Mutations in a nanobody against ribosomal protein bS6

The surface covered by this nanobody was a group of β-strands and their adjoining loops on the small ribosomal subunit protein bS6 from Chloroflexota. It mixed aromatic and aliphatic side chains with charged ones. All structures and binding effects described here were model predictions, not experimental observations.

Target sequence: MRHYELTYIIASDVDEEAFNKALAQVQQWVEELGGRITETHRWGRRKLAYQIREYTEGHYVTQQLELPPQATKALERNLRLYVPIIRYLLVRADE

Starting nanobody: DVQLVESGGGLVQPGGSLRLSCAASESLLSIDIFAWYRQGPGEQRELVAVISSRGSQYYADSVKGRFTISRDNAKNMVYLLMSNLRPEDTAVYYCNRFGIGPWGQGTQVTVSS

Modelled complex:
């Protein structure tokens, strides 16, 4: 198990139900890959410095994860293919 | 609204070093993520380095091992230490809260022989 920090941006045009489904989907992937989410911080809706697809705003979420290192590629593939998430960054934490 | 001001750019020879600074107008939030981007002549803006909310670091492959991002929350500063500079590092460098707008004016780094 290693500690990771995942930041992702959810499309600004989702409603509350779709936003919550996106959070639940990320949690499900992490758990299916043998990990767990230990912390979640919701930044809220933020104006983007540049447009991503058609979006000028997005919902920013940062989560602390424990995840097997061999699972990171699968998690990133899932995030990359999931339409409601318009950007992500997975960073390995030093501790 | 947090304003970020880049500084520390200049003209340097290949192999040289520079430290860029990013000054925040308000106290940095411990949960905020900060990034350095750069835009070379005729290029699109690219992500260079990120410092995560807990201080962990990410680097683009083109700068890994040469650049170091850091933050000093007490001084409201984010830094980019650039070592072993190459002509390809010539760009305007921007700091930003991981893509949250707007962009600052940036600071020009020129590496020329």

Residues were numbered sequentially along each chain, not by an antibody scheme. Each candidate was made from the best design so far, the incumbent, and compared with it. All mutations were in the binder.

Candidate 1. I33P changed a CDR1 isoleucine that rested against target T7 and W43. It scored far below the incumbent, and no reliable complex was predicted. Proline has less reach and restricts the backbone, so it may have both loosened the nonpolar contact and disturbed the loop.

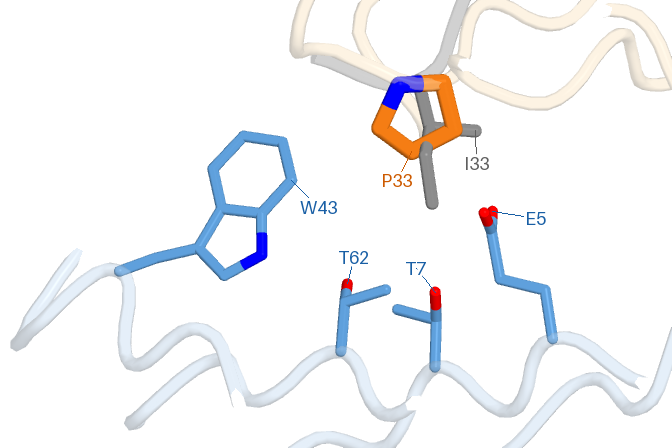
I33P near target T7 and W43, with the old side chain in gray, the new one in orange and target residues in blue. The close-ups each come from a single predicted structure, whose polar contacts are dashed; the text goes by what most predictions agree on, which may be fewer bonds.

Candidate 2. V50S+S53D altered CDR2, where the valine lay against target L89 and the serine hydrogen-bonded to target E5 through backbone and side chain. The calculation strongly disfavored the pair and left the binding mode uncertain. Either a polar group beside the leucine or a negative charge beside the glutamate could have been responsible.

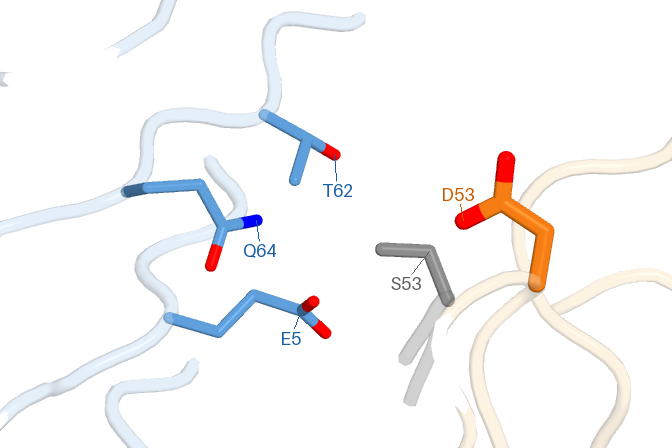
S53D with target E5, T62 and Q64.

Candidate 3. Y58R replaced a CDR2 tyrosine in contact with target L89. The change was computed to be highly unfavorable, and the nanobody could not be placed with confidence. A flexible, positively charged side chain was probably a poor partner for this hydrophobic spot.

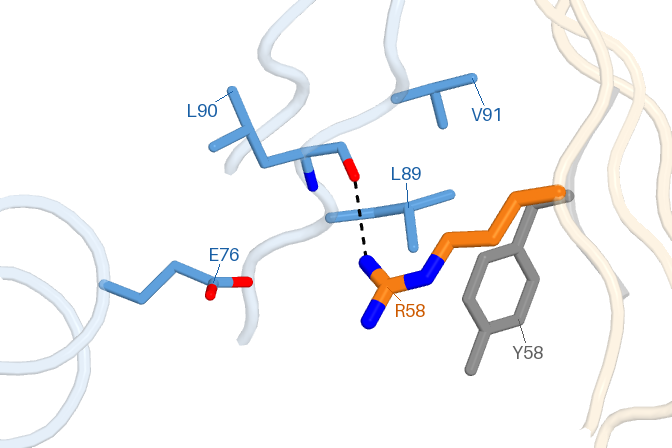
Y58R with target E76, L89 and V91.

Candidate 4. N96V+I100D changed two CDR3 residues: the asparagine only grazed target A49, while the isoleucine sat against target W43, R46 and Y60. This candidate scored well below the incumbent, without a dependable pose. Although aspartate might pair with the arginine, putting its charge against two aromatic rings could carry a high desolvation cost. The valine's share was unknown.

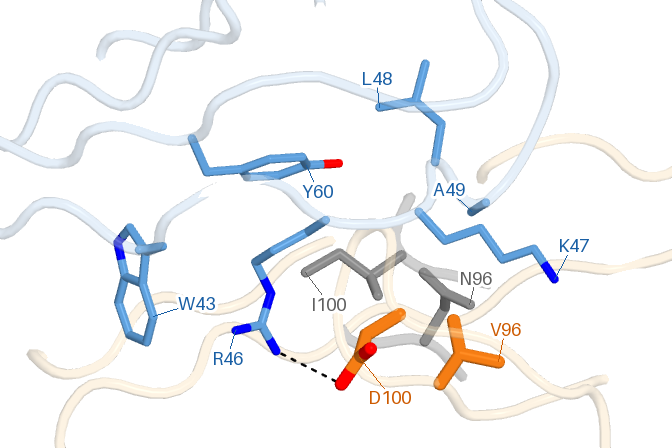
N96V+I100D with target W43, R46, A49 and Y60.

Candidate 5. S52T+G101Y combined mutations in CDR2 and CDR3. The serine had made only marginal contact with target E5, and the glycine formed a backbone-to-backbone hydrogen bond with target K47. The calculation favored the pair, which became the incumbent. Binder T52 hydrogen-bonded to E5 and nestled against it, while Y101 kept the backbone bond and added side-chain contact with K47. Binder Y58 also reached target V91. Threonine adds a methyl while keeping a hydroxyl, and an aromatic ring can cover lysine's aliphatic stem, so either mutation could have helped.

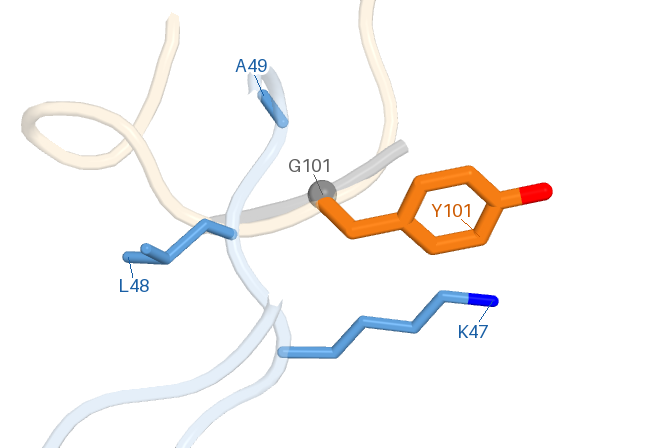
G101Y with target K47, L48 and A49.

Candidate 6. I100L+Y101D replaced the isoleucine that met target W43, R46 and Y60, along with the tyrosine bonded to and lying against target K47. The result was a score far below the incumbent's. No trustworthy pose emerged, so there was no evidence of a salt bridge from aspartate to the lysine, and the two effects could not be separated.

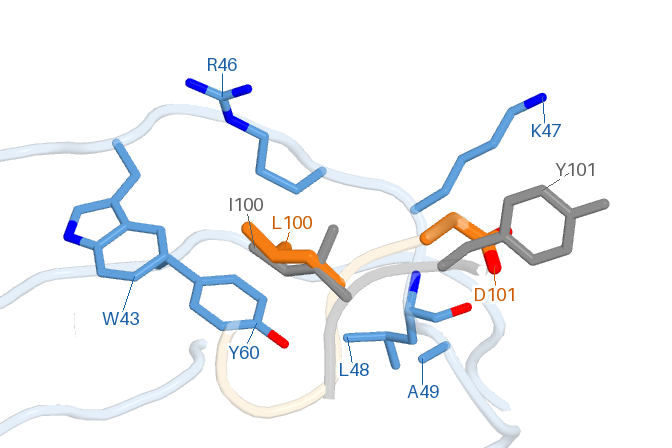
I100L+Y101D with target W43, R46, K47 and Y60.

Candidate 7. I100L+Y101F changed the same residues, facing target W43, R46, Y60 and K47, but retained an aromatic ring at binder position 101. It was strongly disfavored by the calculation, again with no settled pose. Since phenylalanine lacks only tyrosine's hydroxyl, suspicion fell on the leucine, which branches farther from the backbone than isoleucine does.

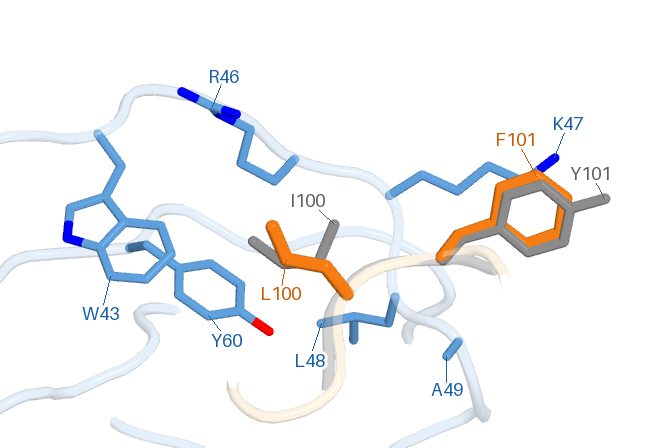
I100L+Y101F with target W43, R46, K47 and Y60.

Candidate 8. I31G+I100L removed a CDR1 side chain that touched target H41 and exchanged the isoleucine beside target W43, R46 and Y60. The combination was computed to be very unfavorable, and its placement was unresolved. Leucine was again a suspect, but glycine could also have cost contact and made CDR1 more flexible.

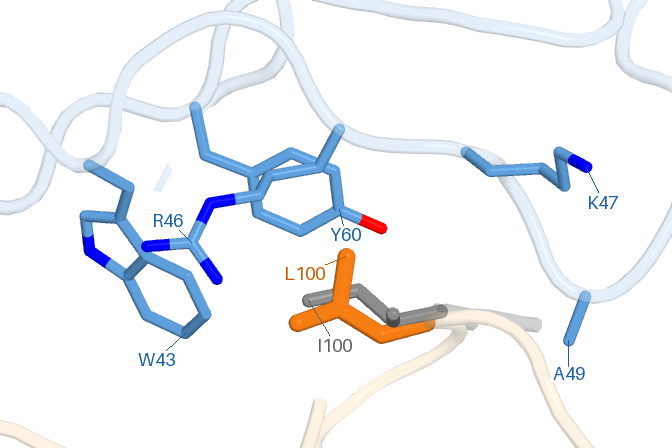
I100L with target W43, R46 and Y60.

Candidate 9. F98Y added a hydroxyl to a CDR3 ring that lay against target T7 and L89, in a residue whose backbone hydrogen-bonded to target Y60. It scored above the incumbent and replaced it. The tyrosine kept the same partners and showed no new hydrogen bond. The gain therefore belonged to this mutation, but the contacts did not explain it.

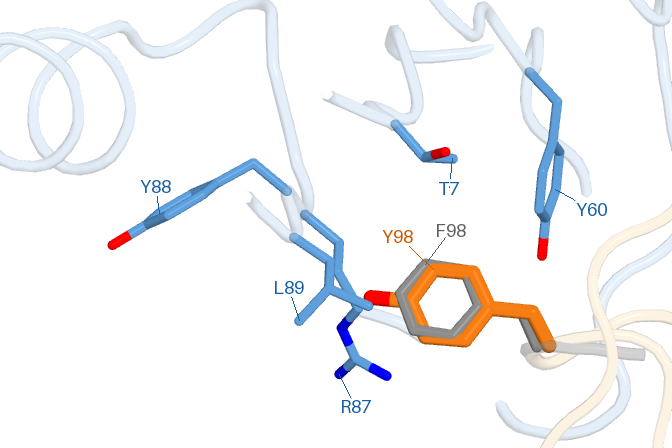
F98Y with target T7, Y60, R87 and L89.

Candidate 10. I33P+Y101A altered the isoleucine against target T7 and W43 and the tyrosine, which now touched target A49 as well as K47. The calculation disfavored it. Proline retained W43 but lost T7, while alanine kept the backbone bond and contact with K47 but lost A49. Reduced coverage at either site could have accounted for the decline. Unlike the first candidate, this one gave a defined pose with the proline present.

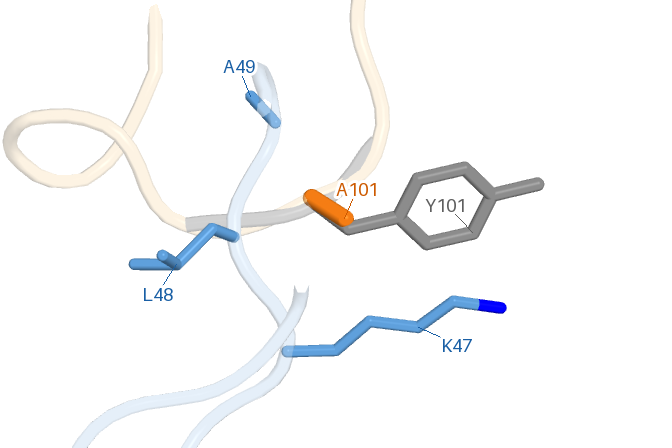
Y101A with target K47, L48 and A49.

Candidate 11. Y58F removed the hydroxyl from the ring lying on target L89 and V91. It scored about level with the incumbent, which was retained. Phenylalanine preserved both contacts, suggesting that the hydroxyl contributed little on this nonpolar patch.

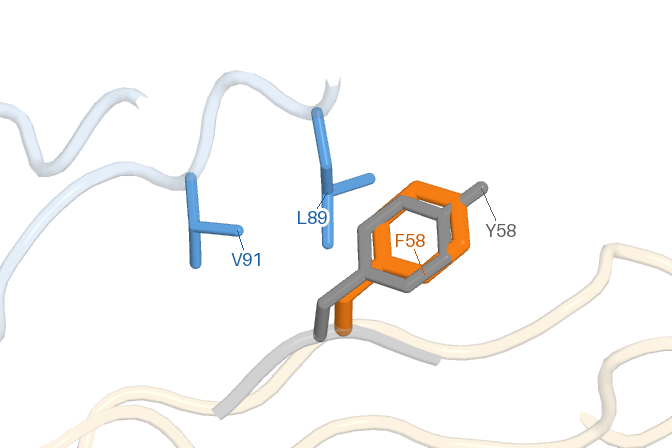
Y58F with target L89 and V91.

Candidate 12. Y58A+Y101D replaced two tyrosines, the first against target L89 and V91 and the second against target K47 and A49. The pair was computed to be roughly neutral and was not carried forward. Alanine touched only V91. Aspartate kept the backbone bond and contact with K47, lost A49 and showed no salt bridge. Unless the effects cancelled, neither ring was essential, which suggested that the earlier Y58R result reflected arginine's charge or length more than the missing ring.

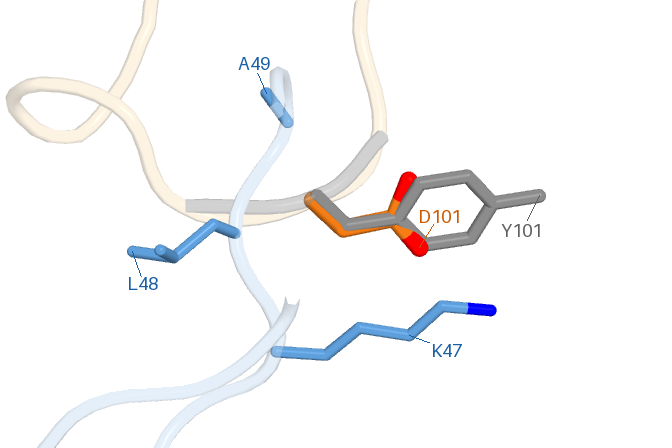
Y101D with target K47, L48 and A49.

Candidate 13. I100L+Y101D was repeated on the incumbent that now carried F98Y, replacing the residues against target W43, R46 and Y60 and against target K47 and A49. It scored far below that incumbent. This time a pose was obtained: leucine kept the isoleucine's partners, and aspartate held K47 but not A49. Because Y101D had been tolerated alongside Y58A, leucine was the likelier cause, perhaps through a poorer fit that the contacts alone did not reveal.

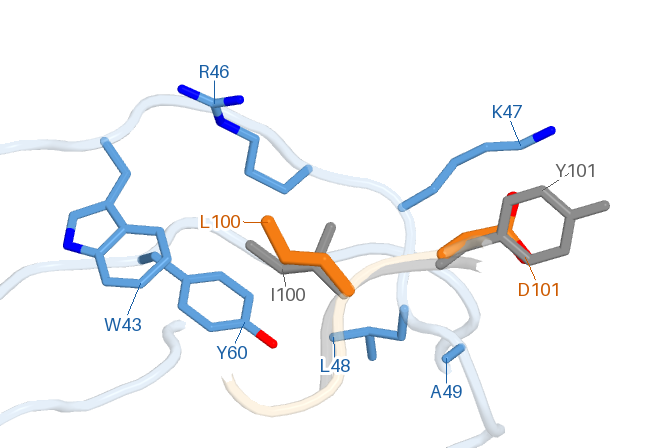
I100L+Y101D with target W43, R46, K47, A49 and Y60.

Candidate 14. Y101I put a branched aliphatic side chain in place of the ring beside target K47 and A49. The mutation was computed to be unfavorable. Isoleucine preserved those contacts and the backbone bond to K47, and even reached target L48. The contacts offered no explanation, but touching more of the target was evidently not enough to improve the prediction.

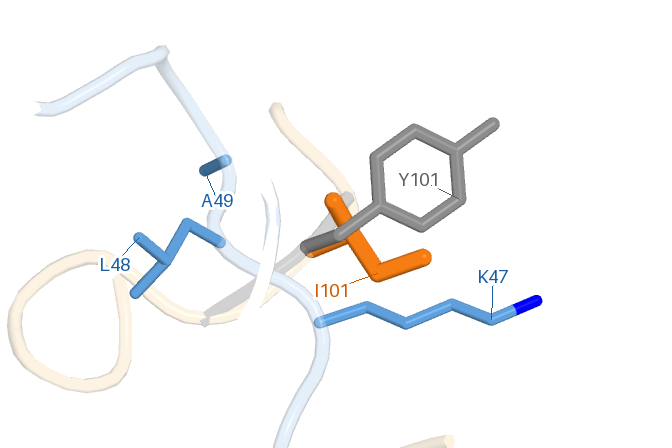
Y101I with target K47, L48 and A49.

Candidate 15. L28I+S56N changed a CDR1 leucine with no persistent target contact and a CDR2 serine that, in the incumbent, touched target A93. The pair was favored by the calculation and became the new incumbent. Binder I28 also made no lasting contact. Binder N56 kept A93 and hydrogen-bonded to target E5 and the backbone of target D94, the latter a bond that serine had made in the starting design. The longer amide plausibly helped by bridging these sites, though an indirect effect of L28I could not be excluded.

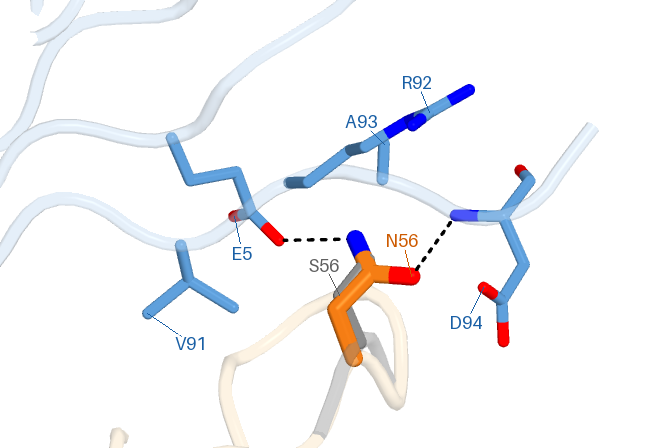
S56N with target E5, A93 and D94.

Candidate 16. S53P+G99Q replaced a serine that by now only brushed target E5 and a CDR3 glycine whose backbone bonded to that of target A49. The calculation strongly disfavored this combination. Proline remained marginal at E5. Glutamine kept the A49 bond, hydrogen-bonded to target Y50 and R87, leaned on Y50 and made a backbone bond to target Y60. However, binder framework residue Y37 lost its contact with target Y50. The new side chain may have crowded the interface, or proline may have strained CDR2.

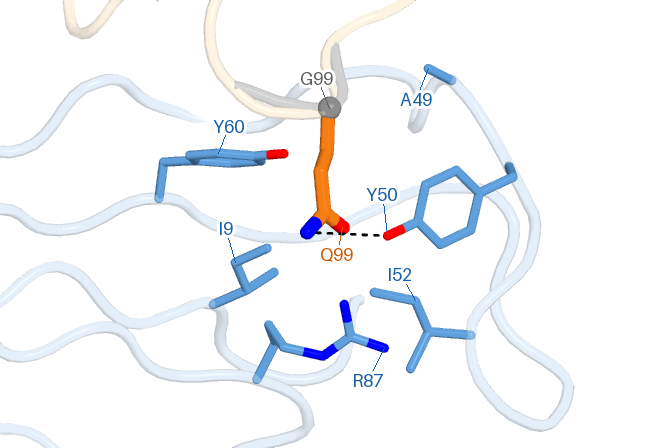
G99Q with target A49, Y50, Y60 and R87.

Candidate 17. G99Q+I100L changed the glycine bonded to target A49 and the isoleucine against target W43, R46 and Y60. Its score fell far below the incumbent's. Glutamine kept the backbone bond, touched target I9 and hydrogen-bonded to target Y50, while leucine lost W43. Binder I31 shifted from target H41 to W43, binder I33 lost W43, and binder Y37 again lost target Y50. These changes suggested that the nanobody had been pushed out of its earlier seat, although neither mutation was tested alone.

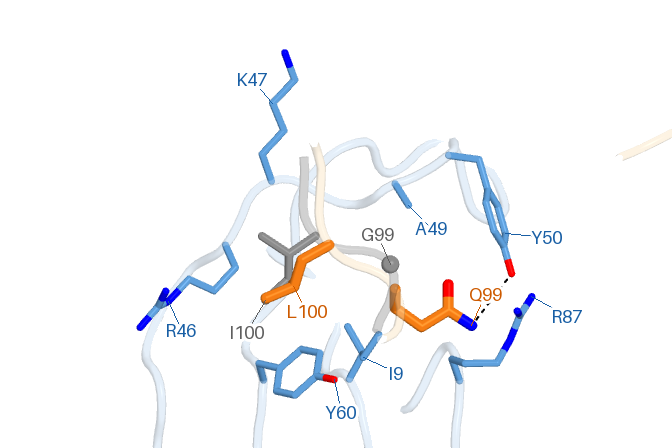
G99Q+I100L with target I9, R46, A49, Y50 and Y60.

The best design overall was candidate 15, carrying L28I+S52T+S56N+F98Y+G101Y. It scored far above the starting nanobody, and its interface was predicted with confidence.

Final nanobody: DVQLVESGGGLVQPGGSLRLSCAASESILSIDIFAWYRQGPGEQRELVAVITSRGNQYYADSVKGRFTISRDNAKNMVYLLMSNLRPEDTAVYYCNRYGIYPWGQGTQVTVSS

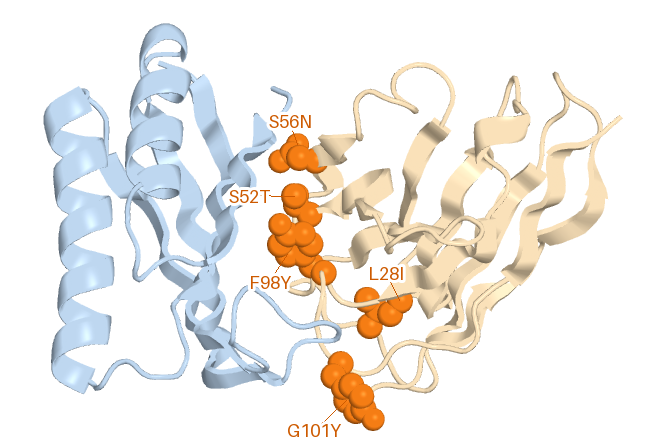
The final complex, with the target in pale blue, the binder in pale orange and side chains that differ from the start as orange spheres.

For this target, the predictions favored a closely fitted CDR3. Binder Y98 covered target T7 and L89 and was preferred to phenylalanine, while isoleucine at binder position 100 met target W43, R46 and Y60. Binder G99 and Y101 made backbone bonds to target A49 and K47, with tyrosine preferred to isoleucine at 101. Around them, binder I31 and I33 covered target H41 and W43, binder V50 met target L89, and framework Y37 and W103 lay against target Y50. Binder position 58 accepted either tyrosine or phenylalanine.

Near target E5, the predictions favored designs with neutral hydrogen-bonding side chains, as in binder T52 and N56. Binder R54 supplied a salt bridge to target E39, though it was never varied. The calculation argued against proline at binder position 33 and arginine at 58. It also disfavored every combination containing leucine or aspartate at 100, glutamine at 99, or aspartate or proline at 53, although none of these was isolated. Additional contacts were computed to be favorable only in designs that also preserved the existing hydrophobic fit and backbone pairing.